Biochemist: The target is a bacterial LuxR family transcriptional regulator, with the sequence MKALLGTLLLAAAVPAAAGPAPASPLLGSWSVDLTRLPIPPEARPKSVTITYSDAGAGKWRADVVVMRPDGSKDHAESVYPLDGTSVPVTGNFEADTTAARLPEANVMIMALAKGGIPASTRIYAVAPDGKTMTETAVYFRDGQPVMRTNYFTRVK

The starting nanobody, numbered straight along its chain, is QVQLQESGGGSVQAGGSLKLSCAASGRTSSILLRGWFRQAPGQDREFVATISLAFYIDYADSVKGRFTISRDNAKNTGYLQMNSLKPEDTAVYYCAASETFHTRLVEKFAYWGQGTQVTVSS

Co-folded model of the target and the binder:
């Protein structure tokens, strides 16, 4: 089955339950623009793909696949509600838990932690054309904020 | 509970290259940040580079563009490729590991190797 969610809107009718889920341009698959990564070309992964899909029951699923230069790959996975409840992440080097909120249809905020230690906050924003997404990572280094933005293009 | 072992040090002429390795063993799941520091005679240990589990990289200005830090999480090994070496790069190089994600501060690194000498002659 194809993960097609762009046609659904959150119905305001609480008792009807069967209303279509709200559309979000975040849903779908995204490939990082490797040329804009702030690392030398020889250290870059071969690819990074993020897929967001509707997991039912008000939850989303995230799949992150990183292909390394040696051909090996890492696959991080989580299934999470959008109310900020912390859930497990598998396969992620940076985090063993994630929590997410969707303050706007095109914006998702994720908090990542490992062993109870905050790792980073990630802000995902889809541009108005629905074809580009930014990921801004925010963390602190010795009391100083560090912010990095990566750029993704929709894959289909 | 984490042991770090450096290798790859040695002597080289100015302009040359060396690659340092740092194998980690023990309870490595607590390591969030790998780093390299160096210490010349009569000097304090100085930050060289760090790389996080998520491959966030930080370099001292003095080595940026010449040194490349990397890691292989499957092998629990970190690396420092040192190119265009200068006599002022001569130092004992220490690998280090931290249970915090992002720092340059020596006191935030809980685990240290014994050091490996790098000597760059003019």
């Amino acid at each position: 089955m194809k993960a097609l969610l762009g046609t659904l809107l959150l119905a305001a009718a609480v008792p009807a339950a069967a209303g279509p889920a709200p559309a979000s341009p975040l849903l779908g698959s995204w490939s990082v623009d490797l040329t804009r990564l702030p690392i030398p070309p020889e250290a870059r992964p071969k690819s990074v793909t993020i897929t967001y899909s509707d997991a039912g029951a008000g939850k989303w699923r995230a799949d992150v696949v990183v292909m390394r230069p040696d051909g090996s790959k890492d696959h991080a996975e989580s299934v999470y509600p959008l109310d900020g409840t912390s859930v497990p992440v598998t396969g992620n080097f940076e985090a063993d838990t994630t929590a997410a909120r969707l303050p706007e249809a095109n914006v998702m905020i994720m908090a990542l932690a490992k062993g109870g230690i905050p790792a980073s906050t990630r802000i995902y924003a889809v541009a108005p054309d629905g074809k580009t997404m930014t990921e801004t990572a925010v963390y602190f280094r010795d009391g100083q904020p560090v912010m990095r933005t990566n750029y993704f293009t929709r894959v289909k | 509970q984490v042991q770090l072992q450096e290798s790859g040090g040695g002597s080289v002429q100015a302009g040359g290259s060396l690659k340092l390795s740092c194998a980690a063993s023990g309870r490595t799941s607590s390591i969030l940040l790998r780093g390299w520091f160096r210490q010349a005679p009569g000097q304090d240990r100085e930050f060289v580079a760090t790389i996080s589990l998520a491959f966030y990289i930080d370099y001292a200005d003095s080595v940026k563009g010449r040194f490349t830090i990397s890691r292989d999480n499957a092998k629990n090994t970190g690396y420092l490729q040192m190119n265009s070496l200068k006599p002022e790069d001569t130092a004992v190089y220490y690998c280090a590991a931290s249970e915090t994600f992002h720092t340059r501060l020596v006191e935030k690194f809980a685990y240290w190797g014994q050091g490996t000498q790098v000597t760059v002659s003019s």

Structural biologist: Every structure and outcome here is a computed prediction, with no laboratory measurement behind it.

Biochemist: How is binding affected by Y56F/F101H?

Structural biologist: Positively, the prediction says. In CDR2, Y56 lies against the target's E94, A137 and Y139 and hydrogen-bonds to its R122. Without the hydroxyl, F56 packs against R122, A137 and Y139. In CDR3, F101 touches the target's E94, K114, I117, P118 and A119, whereas the smaller H101 keeps only A119. Those losses don't explain the gain, and neither swap can be credited alone. This variant becomes the template.

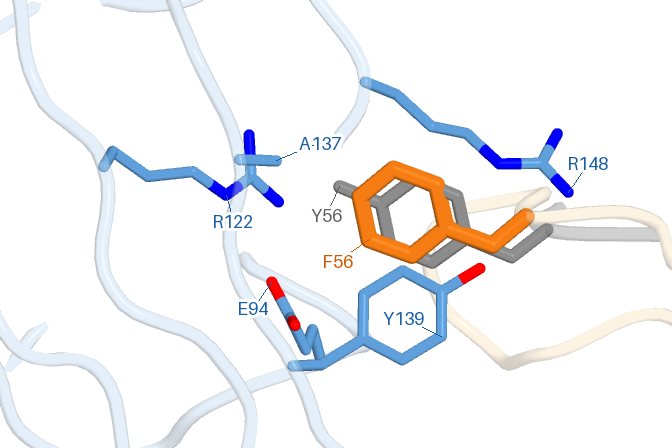
Y56F near the target's E94, R122, A137 and Y139, with the old side chain gray, the new one orange and target residues blue. Each close-up shows one of several predicted models, with close polar atoms joined by dashes; the text follows the consensus of the predictions, so the two can differ.

Biochemist: Is the L105F variant better, worse or the same as the template?

Structural biologist: Worse, as modelled. Leucine and phenylalanine at this CDR3 position both rest on the target's D142, so the contacts don't show why. Perhaps a broad, rigid ring sits poorly beside that charged loop residue. We keep L105.

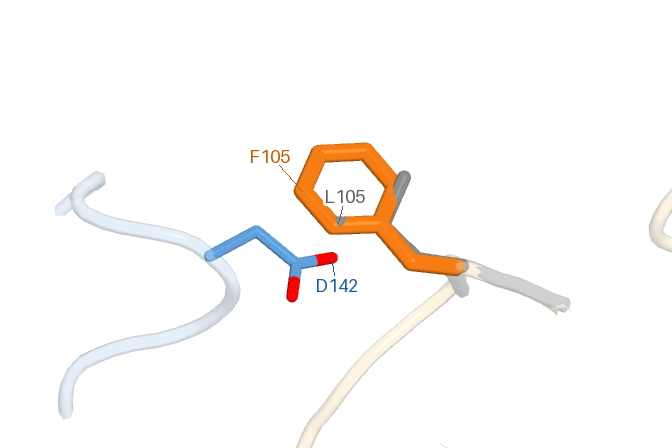
L105F beside the target's D142.

Biochemist: Which way does binding move with L53F?

Structural biologist: Downward, in the prediction. In CDR2, L53 reaches the target's F93 and K114, while F53 touches only F93. Aromatic rings often pair well, but I suspect this one is too bulky for the spot. Leucine stays.

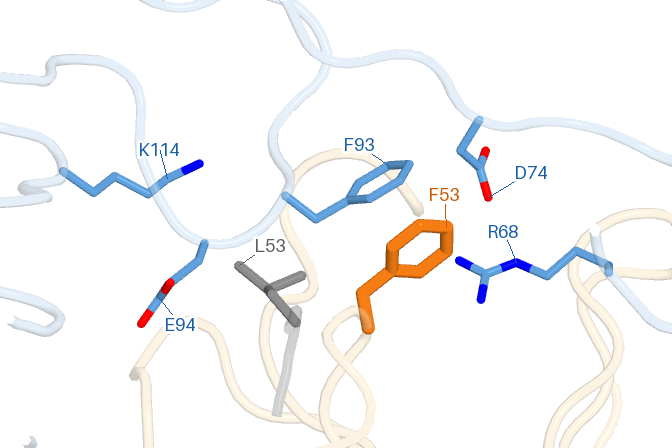
L53F with the target's F93, E94 and K114.

Biochemist: Suppose we introduce D58Q/H102Y. What happens to binding?

Structural biologist: Predicted binding drops sharply, and the nanobody can no longer be placed reliably. In the template, D58 in CDR2 forms a salt bridge with the target's R141, and H102 in CDR3 lies against its Y139 and R141. Glutamine removes the negative charge and tyrosine needs more room than histidine. Either could be responsible, and neither is kept.

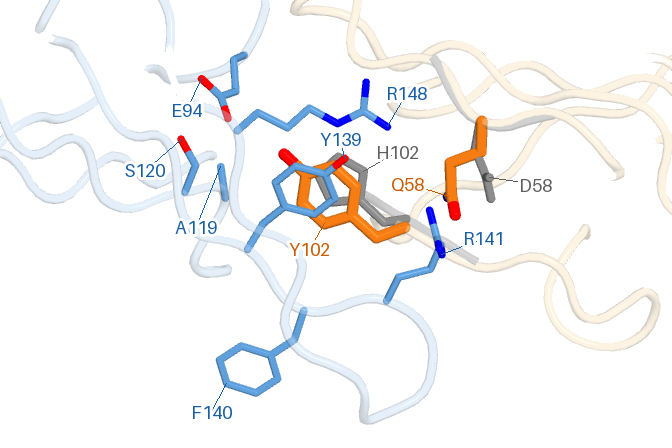
D58Q/H102Y, laid onto the template's pose, near the target's Y139, F140 and R141.

Biochemist: What does L53Y/F56V do to binding?

Structural biologist: It is expected to weaken it. Y53, like F53, keeps the target's F93 and loses K114. V56 holds on to the target's Y139 but lets go of R122 and A137, probably because it is too short to cover that stretch of sheet. Both swaps may cost something, and the template stands.

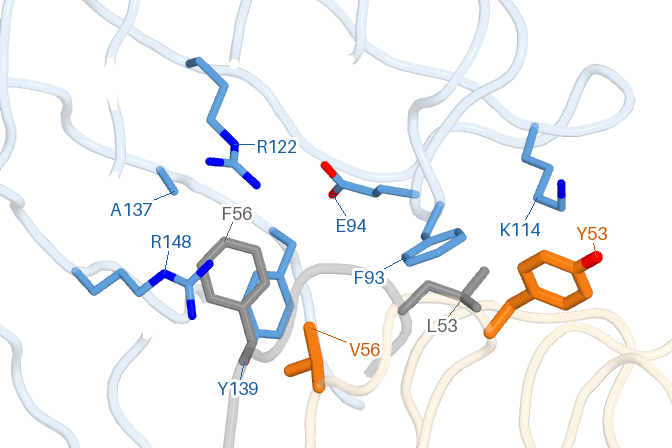
L53Y/F56V with the target's F93, K114, R122, A137 and Y139.

Biochemist: Does D58Y come out ahead of the template, behind it or level?

Structural biologist: Far behind, with no dependable binding pose predicted. This time position 58 changes alone. Tyrosine can stack against an arginine, but it cannot replace aspartate's salt bridge to the target's R141, so I infer that the charge pair helps anchor the nanobody. D58 stays.

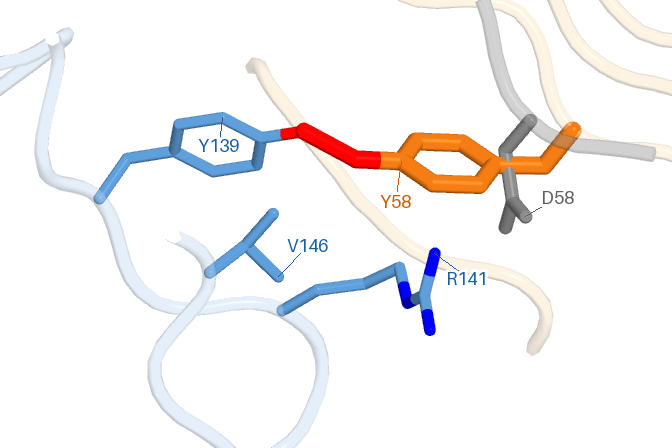
D58Y near the target's Y139, R141 and V146.

Biochemist: What is the direction of any change with H101M/L105T?

Structural biologist: Steeply downward, as computed. The template's H101 touches the target's A119, and its L105 touches D142. Methionine trades a polar ring for a flexible, greasy chain, while threonine is shorter than leucine and branches near the backbone. The variant has no trustworthy pose, so I can't say which contact suffers. We drop both swaps.

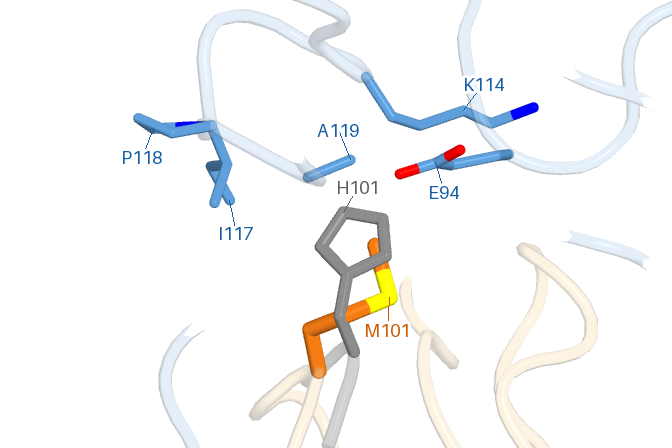
H101M among the target's E94, K114, I117, P118 and A119.

Biochemist: If we make L32S/L53P, what happens?

Structural biologist: Predicted binding increases. L32 in CDR1 leans on the target's K114, which S32 only grazes. P53 also gives up K114, but keeps the target's F93 and adds E94. Meanwhile, the backbone at the nanobody's S29 and I31 gains hydrogen bonds to K114, and H101 now touches it too.

Biochemist: So K114 changes partners?

Structural biologist: Yes. Removing the leucines may let CDR1 settle against that lysine, and proline may stiffen CDR2, though I can't separate the effects. It also suggests that losing K114 is not in itself what hurts F53 and Y53. This is the new template.

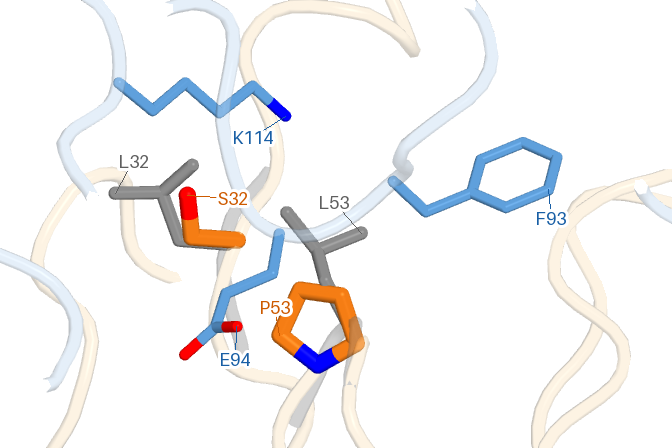
L32S/L53P with the target's F93, E94 and K114.

Biochemist: How does F56I/H102N affect binding?

Structural biologist: Very negatively, by prediction, leaving no credible pose. In this template, F56 spans the target's R122, A137, Y139 and R148. H102 packs against its Y139 and R141 and hydrogen-bonds to the backbone of A119. Isoleucine lacks the flat face, and asparagine can hydrogen-bond but offers less surface. Losing either ring might do it, so both remain.

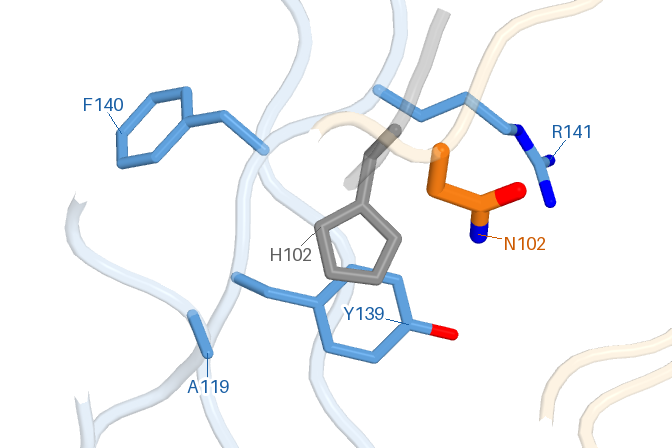
H102N near the target's A119, Y139 and R141.

Biochemist: Is F56L/L105T better, worse or the same?

Structural biologist: Much worse in the model, again without a convincing placement. Leucine keeps position 56 hydrophobic, but may not cover the target's Y139 and nearby arginines as a ring does. L105T alters the contact with the target's D142, and it also appears in the earlier poor variant with H101M, so it could be the culprit instead. The template is unchanged.

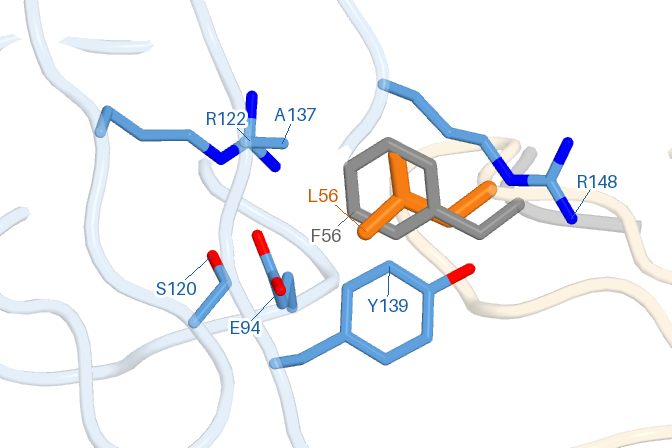
F56L with the target's R122, A137, Y139 and R148.

Biochemist: Which direction does S32D/P53N take binding?

Structural biologist: Strongly downward, the model says. S32 brushes the target's K114, whereas D32 sits at the fringe of F93 and E94, where like charges could repel. N53 still touches the target's F93 and hydrogen-bonds to its backbone, but loses proline's contact with E94. A salt bridge from the nanobody's D72 to the target's R68 also goes, as does H101's contact with the target's I117. The new hydrogen bond apparently can't compensate, and we keep S32 and P53.

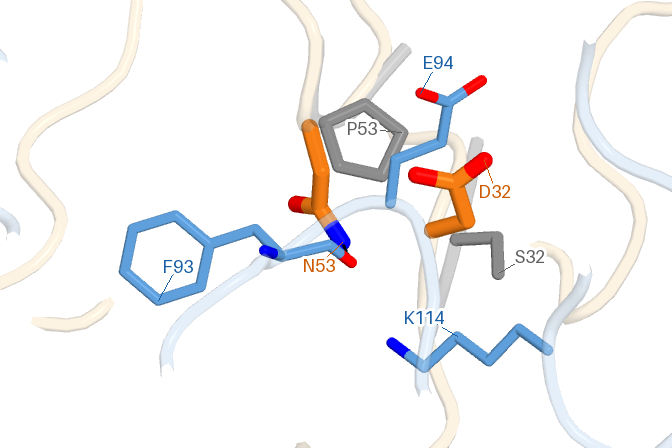
S32D/P53N beside the target's F93, E94 and K114.

Biochemist: Say we introduce D58Y/E99D. What becomes of binding?

Structural biologist: It is predicted to fall a long way. Here Y58 does find a place, hydrogen-bonding to the target's Y139 and lying against Y139, R141 and V146, but the salt bridge is gone. In CDR3, position 99 only skims the target's I117 with either acid. Since D58Y is also very damaging alone, the lost charge is the likelier cause. Neither swap carries forward.

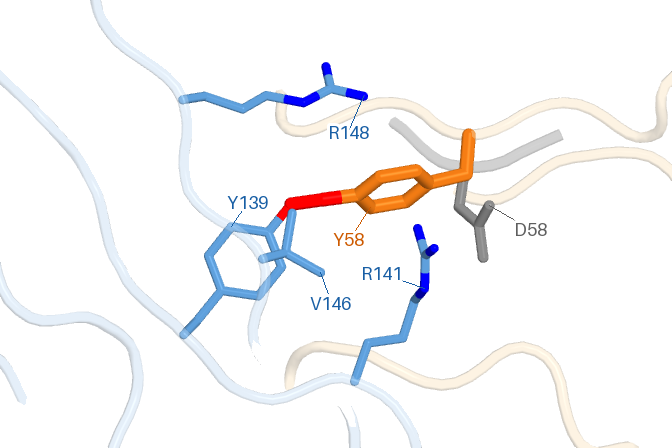
D58Y among the target's Y139, R141, V146 and R148.

Biochemist: How is binding affected by L105K?

Structural biologist: It isn't, really, as far as the prediction goes. Lysine rests on the target's D142 as leucine does, with no salt bridge despite the opposite charges. H101 gains a hydrogen bond to the backbone of the target's I117, without evident benefit. Lysine's long hydrocarbon stem may simply stand in for leucine. The template keeps L105.

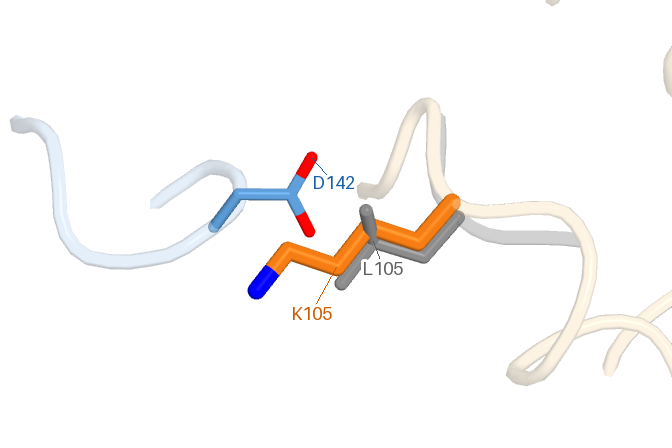
L105K next to the target's D142.

Biochemist: And is T103R better than the template, worse or the same?

Structural biologist: Far worse, as predicted, with no reliable docking. T103 in CDR3 hydrogen-bonds to the target's D142. Arginine might seem a natural partner for that aspartate, but it is much longer and brings positive charge near the target's R141 and the nanobody's own R104. The site probably needs threonine's short reach, so T103 stays.

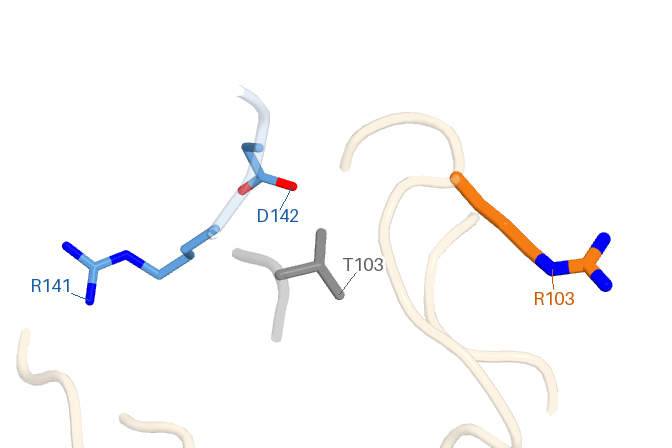
T103R, laid onto the template's pose, beside the target's R141 and D142.

Biochemist: Does binding shift in either direction with I57L?

Structural biologist: No real shift is predicted. In CDR2, I57 only just reaches the target's I39. L57 packs against it and makes a backbone hydrogen bond to the target's R148. However, the nanobody's D72 loses its salt bridge to the target's R68, and H102 loses its hydrogen bond to the target's A119. The gains and losses seem to cancel, and we keep isoleucine.

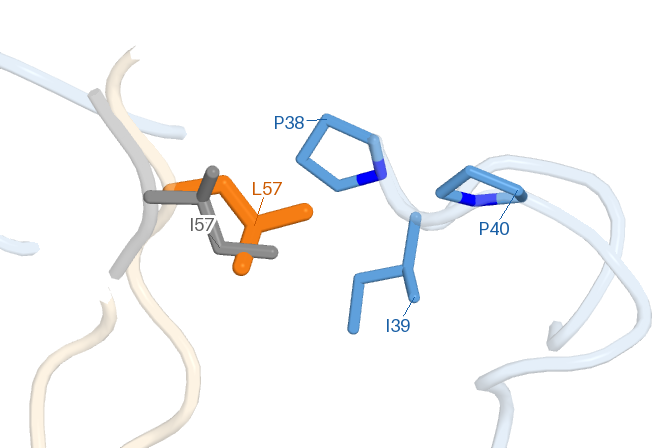
I57L near the target's P38, I39 and P40.

Biochemist: What happens if we put in P53W?

Structural biologist: Computed binding decreases. Proline sits against the target's F93 and E94, while tryptophan leaves E94 and spreads over D74, A76, N92 and F93. The nanobody's framework T68 picks up the target's E42 and A43, and H101 hydrogen-bonds to the backbone of E94. But A54 loses the target's E94, H101 loses I117, and H102 loses its bond to A119. I infer that the big ring nudges the nanobody out of position, which fits the other aromatics tried here. P53 remains.

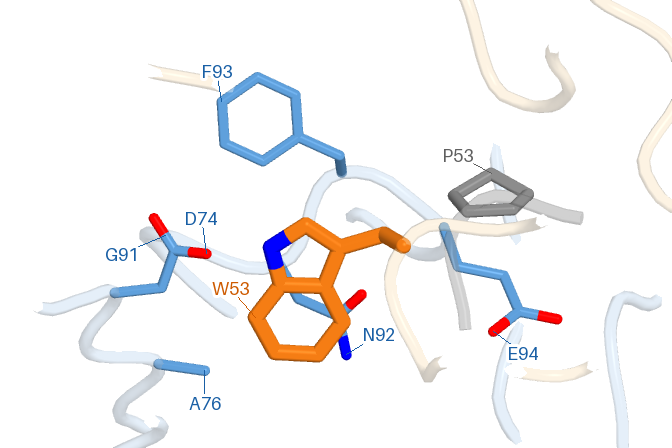
P53W with the target's D74, A76, N92, F93 and E94.

Biochemist: What effect does T100F have on binding?

Structural biologist: A positive one, in the prediction. T100 in CDR3 has no consistent contact with the target, and F100 only brushes its I117. Next door, H101 trades the target's I117 for E94. So light a touch hardly explains the gain, though the ring may help shape the loop. This variant becomes the template.

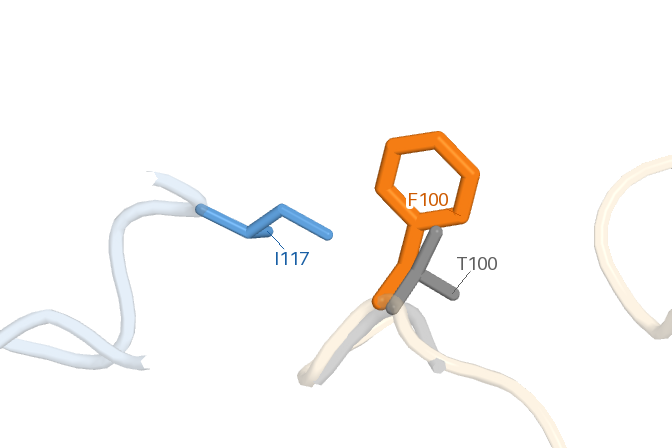
T100F beside the target's I117.

Biochemist: Is A54P/R104Y better, worse or the same?

Structural biologist: Far worse, as modelled. A54 in CDR2 packs against the target's E94, while P54 only grazes E94 and R122. In CDR3, Y104 keeps the backbone hydrogen bond to the target's D142 and replaces R104's like-charge encounter with R141 by packing and a hydrogen bond. That looks attractive, yet D58 stops packing against R141, and the nanobody's F55 now lies on the target's P45, V48 and V66. Consecutive prolines might distort CDR2, or tyrosine might disturb R141. Neither swap is adopted.

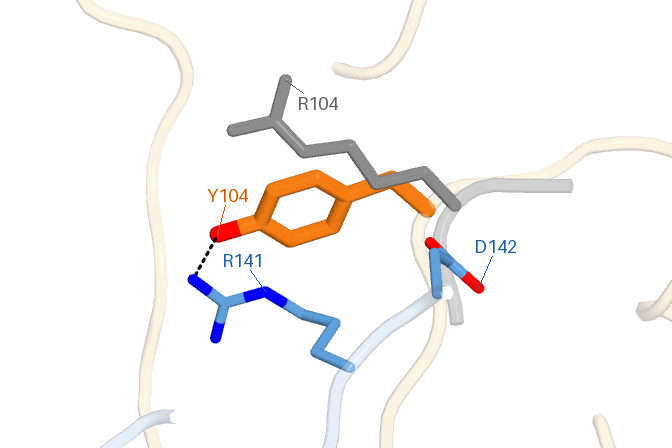
R104Y with the target's R141 and D142.

Biochemist: Which design comes out best overall?

Structural biologist: The one carrying L32S/L53P/Y56F/T100F/F101H. It is predicted to bind far better than the starting nanobody, with a confidently modelled interface. Its sequence is QVQLQESGGGSVQAGGSLKLSCAASGRTSSISLRGWFRQAPGQDREFVATISPAFFIDYADSVKGRFTISRDNAKNTGYLQMNSLKPEDTAVYYCAASEFHHTRLVEKFAYWGQGTQVTVSS

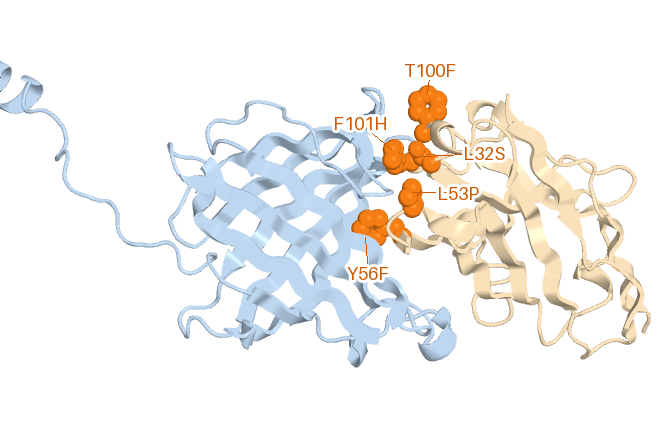
The whole final complex, with the target pale blue, the nanobody pale orange and the side chains that differ from the start as orange spheres.

Biochemist: So what does this target want from a binder?

Structural biologist: The predictions favor an acid at nanobody position 58 to pair with the target's R141, and a short hydrogen-bonding threonine at 103 for its D142. They favor phenylalanine at 56, across the target's R122, A137, Y139 and R148, and histidine at 102 against Y139 and R141, although both were only changed alongside other positions.

Around the target's F93, E94 and K114, they favor compact residues: proline at 53, alanine at 54 and serine at 32, with the CDR1 backbone bonding to K114. Histidine at 101 and phenylalanine at 100 suit CDR3, for less clear reasons. Position 57 tolerates isoleucine or leucine, and 105 leucine or lysine.

They argue against losing the charge at 58, against arginine at 103, and against aromatics at 53 or phenylalanine at 105. Aliphatic residues at 56, aspartate at 32 and threonine at 105 are suspect, though seen only in paired swaps. Extra contacts tend not to help predicted binding when they come at the cost of the existing anchors.